# Minibinder designs for a Bacillaceae EndoU domain-containing protein

The target is an EndoU domain-containing protein from Bacillaceae.

Target sequence: LVKETTKKVVKRTVKKATKGKGKANFVNIASKKRTKHILYGDKTGGGHLWPGTGNPNKTLFPKNWSAERVMHNVSDIATDPTLKWKRGRVVKSVQRYEVIGIRDGIKIKVITDGKDIITAFPIK

Starting minibinder sequence: NLKEYFRELIFNFGKDTDIDKELLREIVPRVIKILEKGNLKALKEYFDEVAKKNPEYEIELMKLYFYILRAYEKLKAELQ

Predicted starting complex, target first:
């Protein structure tokens, strides 16, 4: 209590962030538009949050992953310094990159243009 | 403190990359200054500028930008 200063609160918060794992604090670095695309879909595709959009060709994140957990794991893969990015397609003169990571036994491909997370989905 | 946290974060990221250490030393104070103002648009613009000047590190600089962004957003969320 009473003796906890602003410095101690900041130090404790910063220490948690350096571990790359927030307990109750899910982090999402994707824009709102790309978050909607990944989770719920739009006219261009997406829709990977259980139970999906009815398209059998779309892979789905596990049923027990909340939207927040999905986007946290996607963001964690996109920010992992140990994972290599592979050059993907060029879309409208913008180079896209692909990175694959595993979180809680689920292999996930993340696609980015270096400015935003474009999409992400489970793969085999 | 915030300055020390982001300095350590950036250099720890650098251990897993081929980014020149002198470049990282230049990046640290600029990132800290930008983050102290909370201007995330300026953060992206700065990393775009650095990548232009150092094209051999373009991909690793994009990754570093995301790494910093995630850490900043996590701190912001935890303080609320």
């Amino acid at each position: 209590l009473v003796k906890e200063t602003t410095k101690k609160v900041v130090k404790r918060t910063v220490k948690k962030a350096t571990k790359g794992k927030g307990k109750a604090n899910f982090v999402n670095i994707a824009s709102k538009k790309r978050t909607k695309h990944i989770l719920y879909g739009d006219k261009t595709g997406g829709g990977h949050l259980w139970p999906g959009t009815g398209n059998p060709n779309k892979t789905l994140f596990p049923k027990n992953w909340s939207a927040e957990r999905v986007m946290h794991n996607v963001s964690d893969i996109a920010t992992d310094p140990t994972l290599k990015w592979k050059r993907g397609r060029v879309v409208k003169s913008v180079q896209r990159y692909e990175v694959i990571g595993i979180r809680d036994g689920i292999k996930i491909k993340v696609i980015t243009d270096g400015k935003d997370i474009i999409t992400a989905f489970p793969i085999k | 403190n915030l300055k020390e946290y982001f300095r350590e974060l950036i250099f720890n990221f650098g251990k897993d990359t081929d980014i020149d250490k002198e470049l990282l030393r230049e990046i640290v104070p600029r990132v800290i200054k930008i983050l102290e103002k909370g201007n995330l648009k300026a953060l992206k613009e700065y990393f775009d500028e650095v990548a232009k000047k150092n094209p051999e590190y373009e991909i690793e600089l994009m990754k570093l930008y995301f790494y910093i962004l995630r850490a900043y957003e996590k701190l912001k969320a935890e303080l609320q």

All structures and binding outcomes here are predictions from modeled interfaces, not measurements.

## 1. K63M

Engineered into the starting design, the K63M replacement is predicted to loosen binding greatly. Lys63, in the binder's helix 4, hydrogen-bonds to the backbone of target Pro81 and Leu83 and lies against Pro81 and Trp85. Methionine keeps the nonpolar contacts but has no amino group to donate to backbone carbonyls, which is the likely cost. Binder Phe66 also loses touch with target Ala78, Trp85 and Asp116. A new hydrogen bond from binder Glu58 to target Tyr97 does not compensate, and the starting design remains the parent.

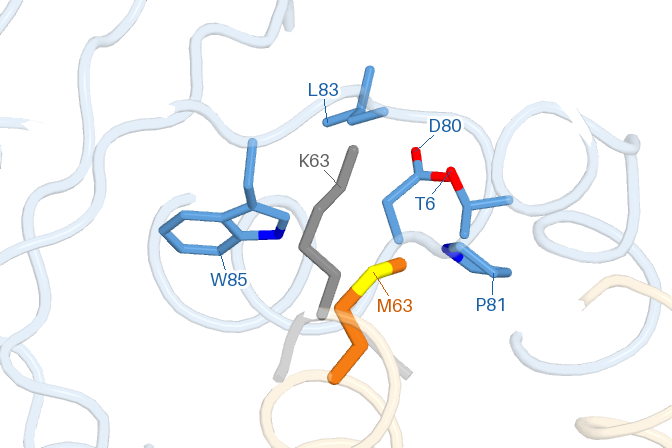
K63M near target Asp80, Pro81, Leu83 and Trp85, with the old side chain in gray, the new one in orange and target residues in blue. Here and below, any dashes link polar atoms that lie close in one sampled model; only those that persist from model to model count as bonds in the text.

## 2. I59F

The read on I59F is a probable loss in affinity. Ile59, in helix 4, rests against Trp85 and Tyr97 on the target's strands and adjoining loop. Phenylalanine keeps both and reaches target Arg87, but binder Lys63, Phe66 and Glu78 each give up a contact. The larger ring may disturb how the rest of the helix sits. Ile59 stays.

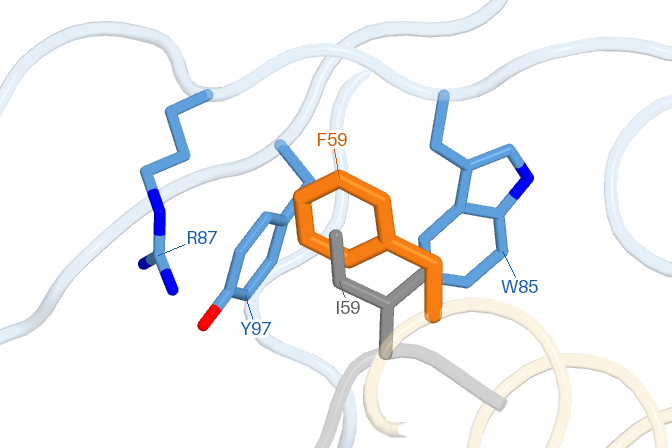
I59F with target Trp85, Arg87 and Tyr97.

## 3. R70T+A77H

When R70T+A77H is introduced, the modeled complex is much weaker. Arg70, in helix 4, lies along target Val27, Ile29 and Thr79 and forms a salt bridge with Asp76. The short, neutral threonine only grazes the first three and cannot make the bridge. Binder position 77 has no lasting contact as either alanine or histidine. The binder shifts, and its Tyr5, Tyr67 and Leu75 lose contacts. Removing Arg70 is the more plausible cause, though the replacements are not tested separately. Neither is kept.

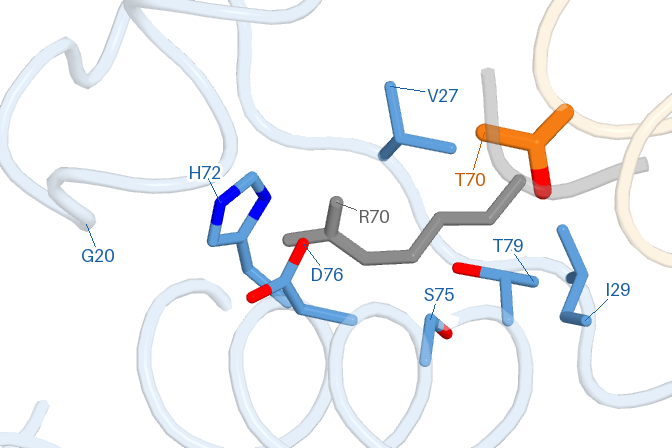
R70T with target Val27, Ile29, Asp76 and Thr79.

## 4. K63W

For K63W, the predicted effect on binding is strongly unfavorable. Tryptophan at binder position 63 touches only target Trp85, giving up Pro81 and the lysine's backbone hydrogen bonds. Binder Phe13, Ile59 and Phe66 lose contacts too, and a new salt bridge between binder Asp48 and target Lys115 does not rescue the design. Both a slim and a bulky hydrophobic residue fare poorly here, which suggests that the target loop needs the lysine's polar tip. The parent is unchanged.

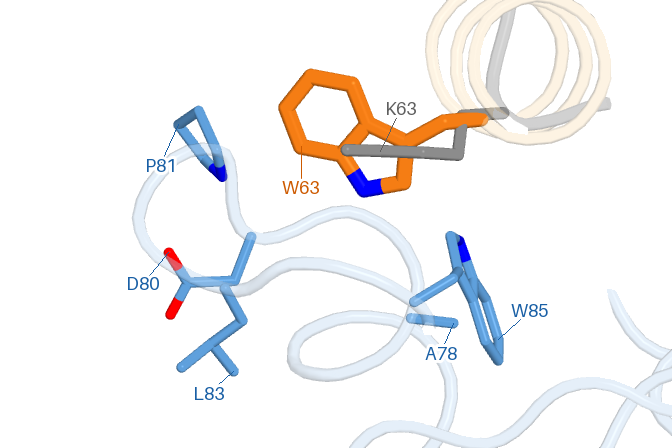
K63W with target Asp80, Pro81, Leu83 and Trp85.

## 5. Y5I+K44A

Built into the parent, Y5I+K44A is expected to leave binding about the same. In helix 1, Tyr5 touches target Val14, whereas isoleucine touches Thr13. In helix 3, shortening Lys44 to alanine removes its contact with target Lys115. Binder Glu8 and Leu9 gain contacts along the target's N-terminal stretch, while Tyr67 and Glu78 lose theirs. These changes may offset each other, or the contacts may matter little. The pair is not carried forward.

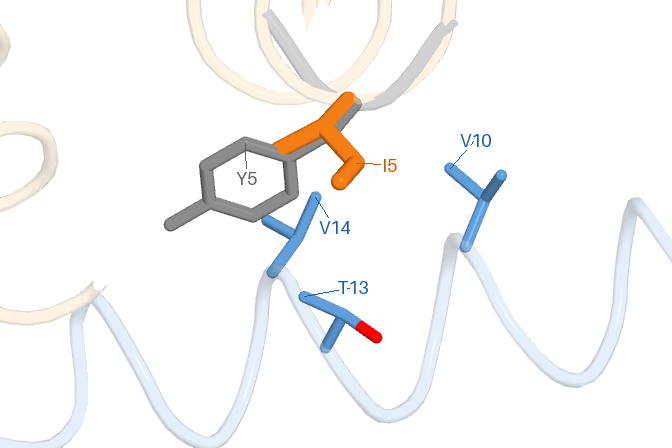
Y5I with target Val10, Thr13 and Val14, the old binder laid onto the new pose.

## 6. F66L

F66L probably brings a gain in affinity, according to the model. Phe66, in the middle of helix 4, contacts target Ile29, Ala78, Trp85, Thr112, Gly114, Lys115 and Asp116. Leucine keeps Ile29, Trp85, Gly114 and Lys115, and binder Lys63, Leu69 and Glu78 each lose a contact. The design therefore improves while touching less of the target. One interpretation is that the ring is too large for this site, and leucine supplies hydrophobic surface with less crowding. This design becomes the parent.

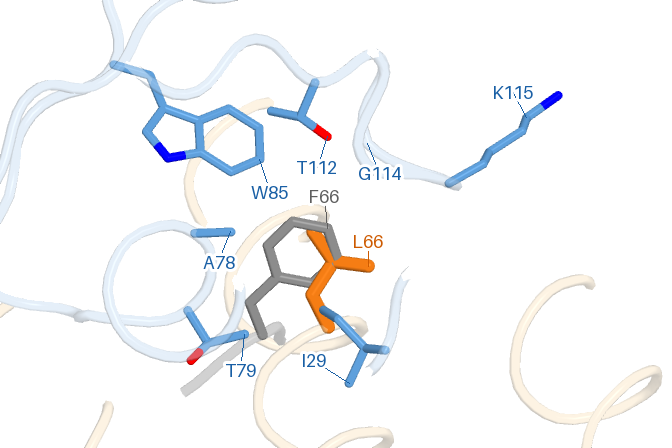
F66L with target Ile29, Ala78, Trp85, Thr112, Gly114 and Lys115.

## 7. K63I+R70L

With K63I+R70L, the predicted complex is far weaker. In the current parent, Lys63 hydrogen-bonds to the backbone of target Leu83 and touches Trp85; isoleucine touches Thr79 and Trp85 with no such bond. Leu70 keeps the arginine's contacts with target Val27, Ile29 and Thr79 but loses the Asp76 salt bridge. The binder moves, and its Leu66 comes away from target Trp85, Gly114 and Lys115. The polar interactions may hold helix 4 in register, although the loss cannot be divided between the replacements. Both are dropped.

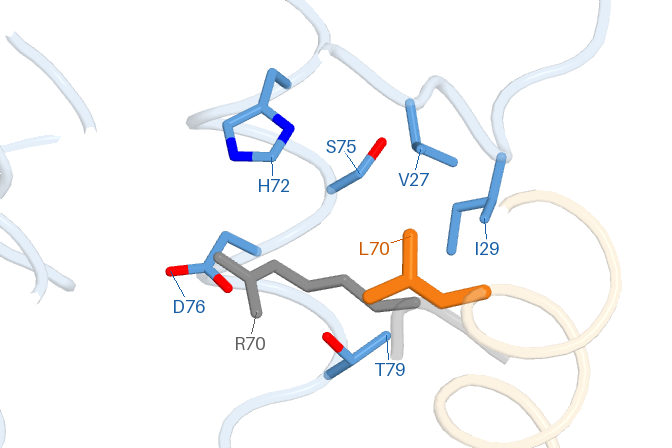
R70L with target Val27, Ile29, Asp76 and Thr79.

## 8. N1W

The computed effect of N1W is strongly unfavorable. Asn1, in the loop at the binder's N-terminus, has no persistent contact with the target. Tryptophan reaches target Val10 and Val14, a reasonable hydrophobic match, and no losses appear elsewhere. The contacts do not explain this result. Asn1 stays.

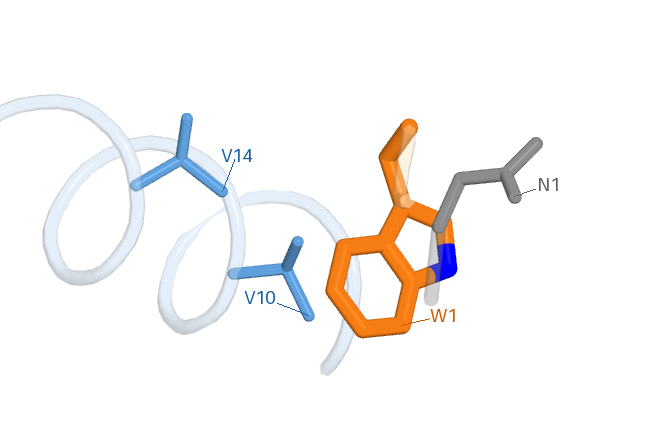
N1W with target Val10 and Val14.

## 9. K44F

Placed in the parent, K44F is predicted to preserve binding. Phenylalanine in helix 3 lies against target Lys115, as Lys44 does, and removes a pairing of like charges. Meanwhile, binder Leu66 loses target Gly114 and Lys115, which may cancel any benefit. Together with design 5, this suggests that position 44 is tolerant. The parent keeps Lys44.

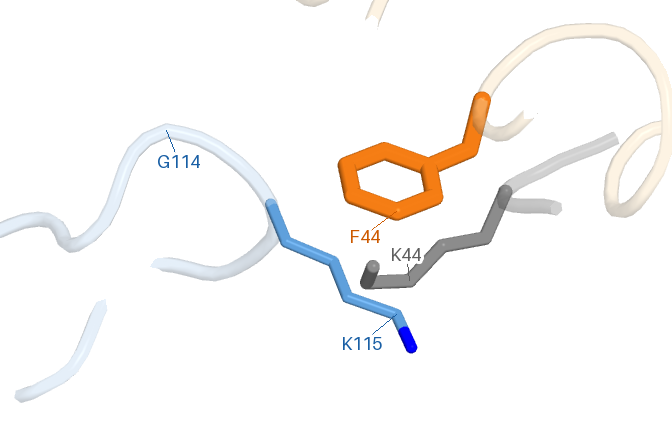
K44F with target Gly114 and Lys115.

## 10. K63M+E73L

For K63M+E73L, the modeled outcome is a large loss in affinity. Met63 touches target Pro81 and Trp85 but lacks the hydrogen bond to Leu83. Further along helix 4, Glu73 only brushes target Val27, and leucine does little more, brushing Val27 and Ile29. The binder shifts, with its Leu66 leaving target Ile29 and Gly114 and its Asp16 leaving Thr82. K63M alone is very costly in design 1, so it could account for this result, leaving the effect of E73L unknown. Neither is kept.

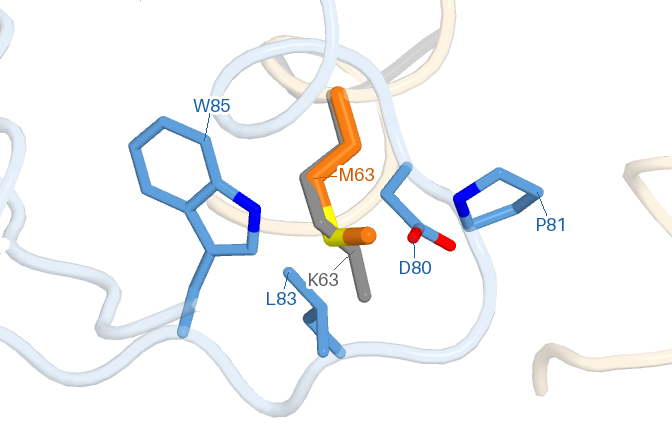
K63M with target Asp80, Pro81, Leu83 and Trp85, the old binder laid onto the new pose.

## 11. K74F

When K74F is introduced, the computed complex is about as tight as the parent's. Lys74, toward the end of helix 4, touches target Val27. Phenylalanine keeps that contact and adds target Thr13, Lys16 and Asn25, while binder Tyr5 gains target Ala17. The extra surface brings no clear benefit, perhaps because it lies at the edge of the interface. Lys74 stays.

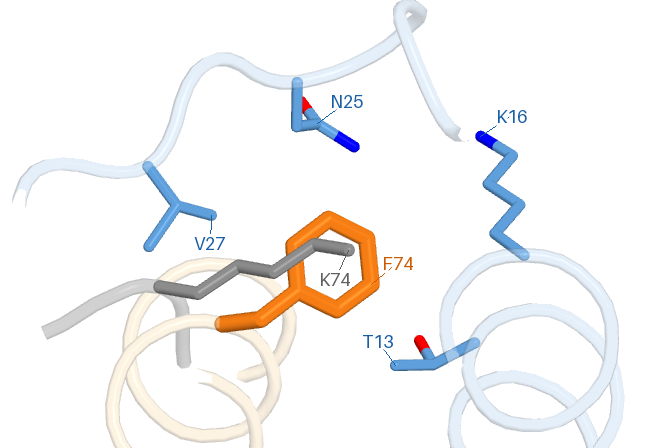
K74F with target Thr13, Lys16, Asn25 and Val27.

## 12. L66S

L66S is predicted to be highly unfavorable for binding. Serine at binder position 66 gives up target Ile29, Trp85, Gly114 and Lys115 and touches only Thr79. The binder settles differently, losing the contacts of its Asp16 with target Pro81 and Thr82 and the salt bridge from its Glu58 to target Arg87. Although leucine improves on phenylalanine, a small polar residue probably leaves this hydrophobic site unfilled. Leu66 stays.

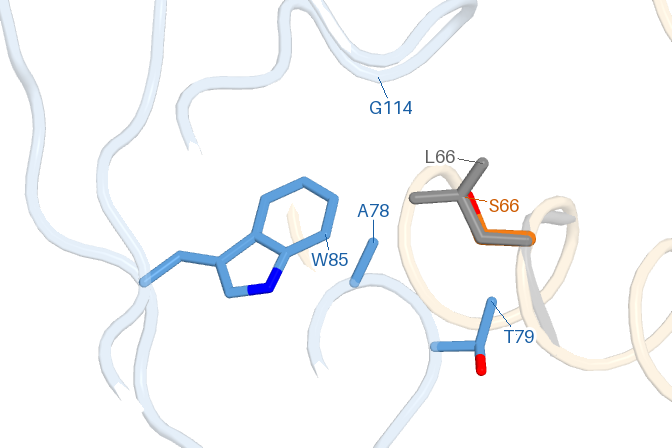
L66S with target Ala78, Thr79, Trp85 and Gly114, the old binder laid onto the new pose.

## 13. M62Y+L66I

Engineered into the parent, M62Y+L66I is expected to loosen binding sharply. Met62 normally lies against target Trp85, Tyr97 and Gly114, one helical turn from Leu66, which shares Trp85 and Gly114. The variant has no reliable modeled placement on the target, so its contacts cannot be read. Tyrosine is bulkier and stiffer than methionine, and isoleucine branches closer to the backbone than leucine. Either change could spoil the fit, and both are dropped.

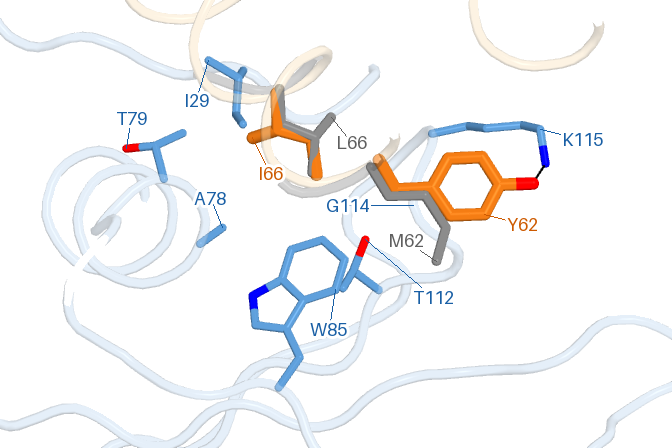
M62Y+L66I with target Ile29, Trp85, Thr112, Gly114 and Lys115.

## 14. E8M

The prediction for E8M is probably no real difference. Binder position 8, in helix 1, makes no lasting target contact as glutamate or methionine, and the other contacts hold. Trading a charge for a nonpolar side chain seems to matter little where it has no partner. The parent is unchanged.

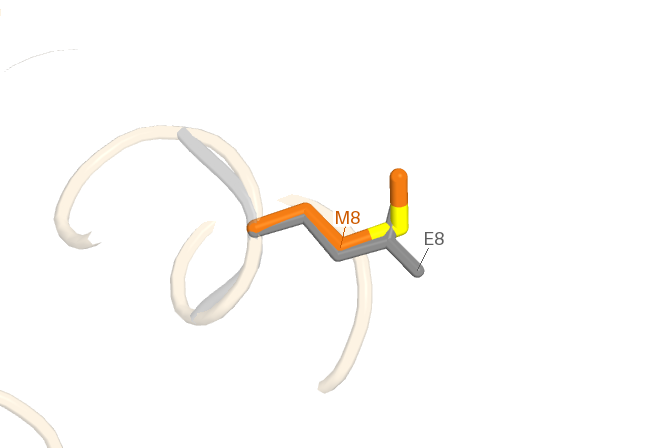
E8M, with the old binder laid onto the new pose and no target residue close enough to draw.

## 15. R70K

With R70K in place, the modeled complex is tighter. Lysine keeps the arginine's contacts with target Val27, Ile29 and Thr79 and its salt bridge with Asp76, and it adds a hydrogen bond to Thr79. Unlike the threonine and leucine in designs 3 and 7, it retains a positive charge on a long chain. Its compact amino group may fit between Asp76 and Thr79 better than the broad guanidinium does. This design becomes the parent.

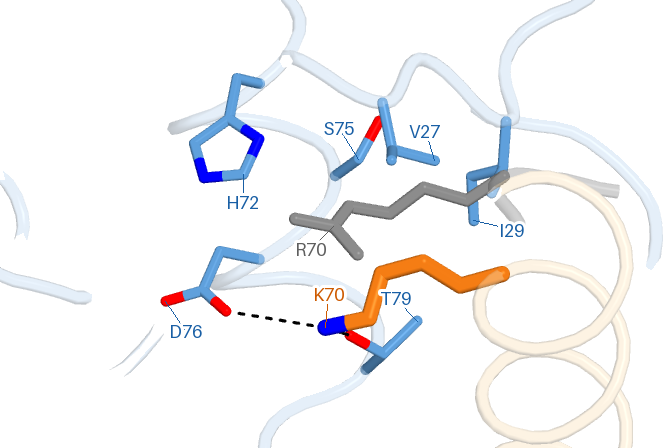
R70K with target Val27, Ile29, Asp76 and Thr79.

## 16. D16Y+A77K

The predicted effect of D16Y+A77K is favorable. In helix 1, Tyr16 touches target Pro81 and Thr82, as Asp16 does, but offers an aromatic face that should suit proline. In helix 4, Ala77 has no lasting contact, whereas lysine reaches the backbone of target Phe26 and forms a hydrogen bond. Binder Tyr67 also gains a contact with target Pro81. Either replacement, or both, could supply the improvement, and they are carried forward together.

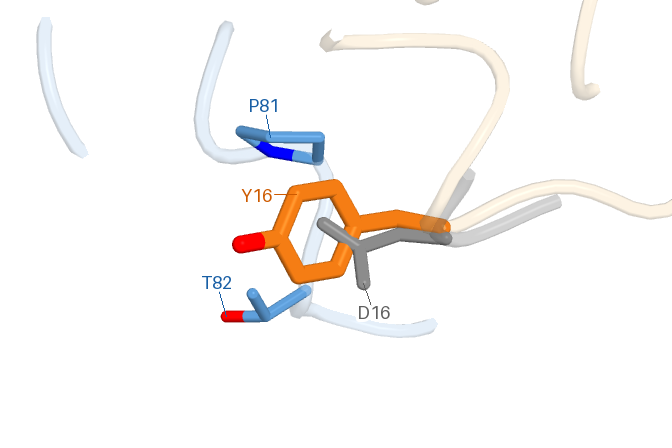
D16Y with target Pro81 and Thr82, the old binder laid onto the new pose.

## The best design

Design 16 is the best overall, carrying D16Y+F66L+R70K+A77K. Its predicted binding is far better than that of the starting design, and its interface is modeled with confidence. Binder Lys63 hydrogen-bonds to the backbone of both target Pro81 and Leu83. Binder Lys70 keeps the Asp76 salt bridge, although its Thr79 hydrogen bond and Val27 contact are no longer evident.

Final sequence: NLKEYFRELIFNFGKYTDIDKELLREIVPRVIKILEKGNLKALKEYFDEVAKKNPEYEIELMKLYLYILKAYEKLKKELQ

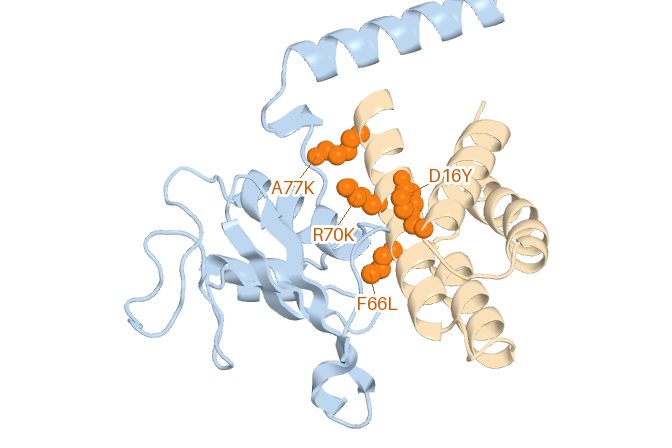
The whole final complex, with the target in pale blue, the binder in pale orange and the side chains that differ from the start as orange spheres.

## What the target wants

The predictions favor an interface carried by binder helix 4, with a closely fitted hydrophobic center. Ile59, Met62 and Leu66 cover the target surface formed by Ile29, Trp85, Tyr97 and Gly114. Moderate size appears best: isoleucine outperforms phenylalanine at position 59, and leucine outperforms both phenylalanine and serine at position 66.

Around that center, the predictions favor long, positively charged side chains. Binder Lys63 bonds to the backbone of the target's Pro81–Leu83 loop, and binder Lys70 pairs with target Asp76. Binder Lys77, reaching the target's Phe26 backbone, and Tyr16, joining Phe13 and Tyr67 around target Pro81, are supported only as a pair.

The modeled results argue against hydrophobic replacements for Lys63, removing the charge at position 70 (tested only alongside other changes), combining M62Y with L66I, and tryptophan at position 1. Replacements tried at binder positions 5, 8, 44 and 74 make little predicted difference. Added contact area alone is a poor guide here, and the predictions favor keeping the polar anchors and getting the central fit close.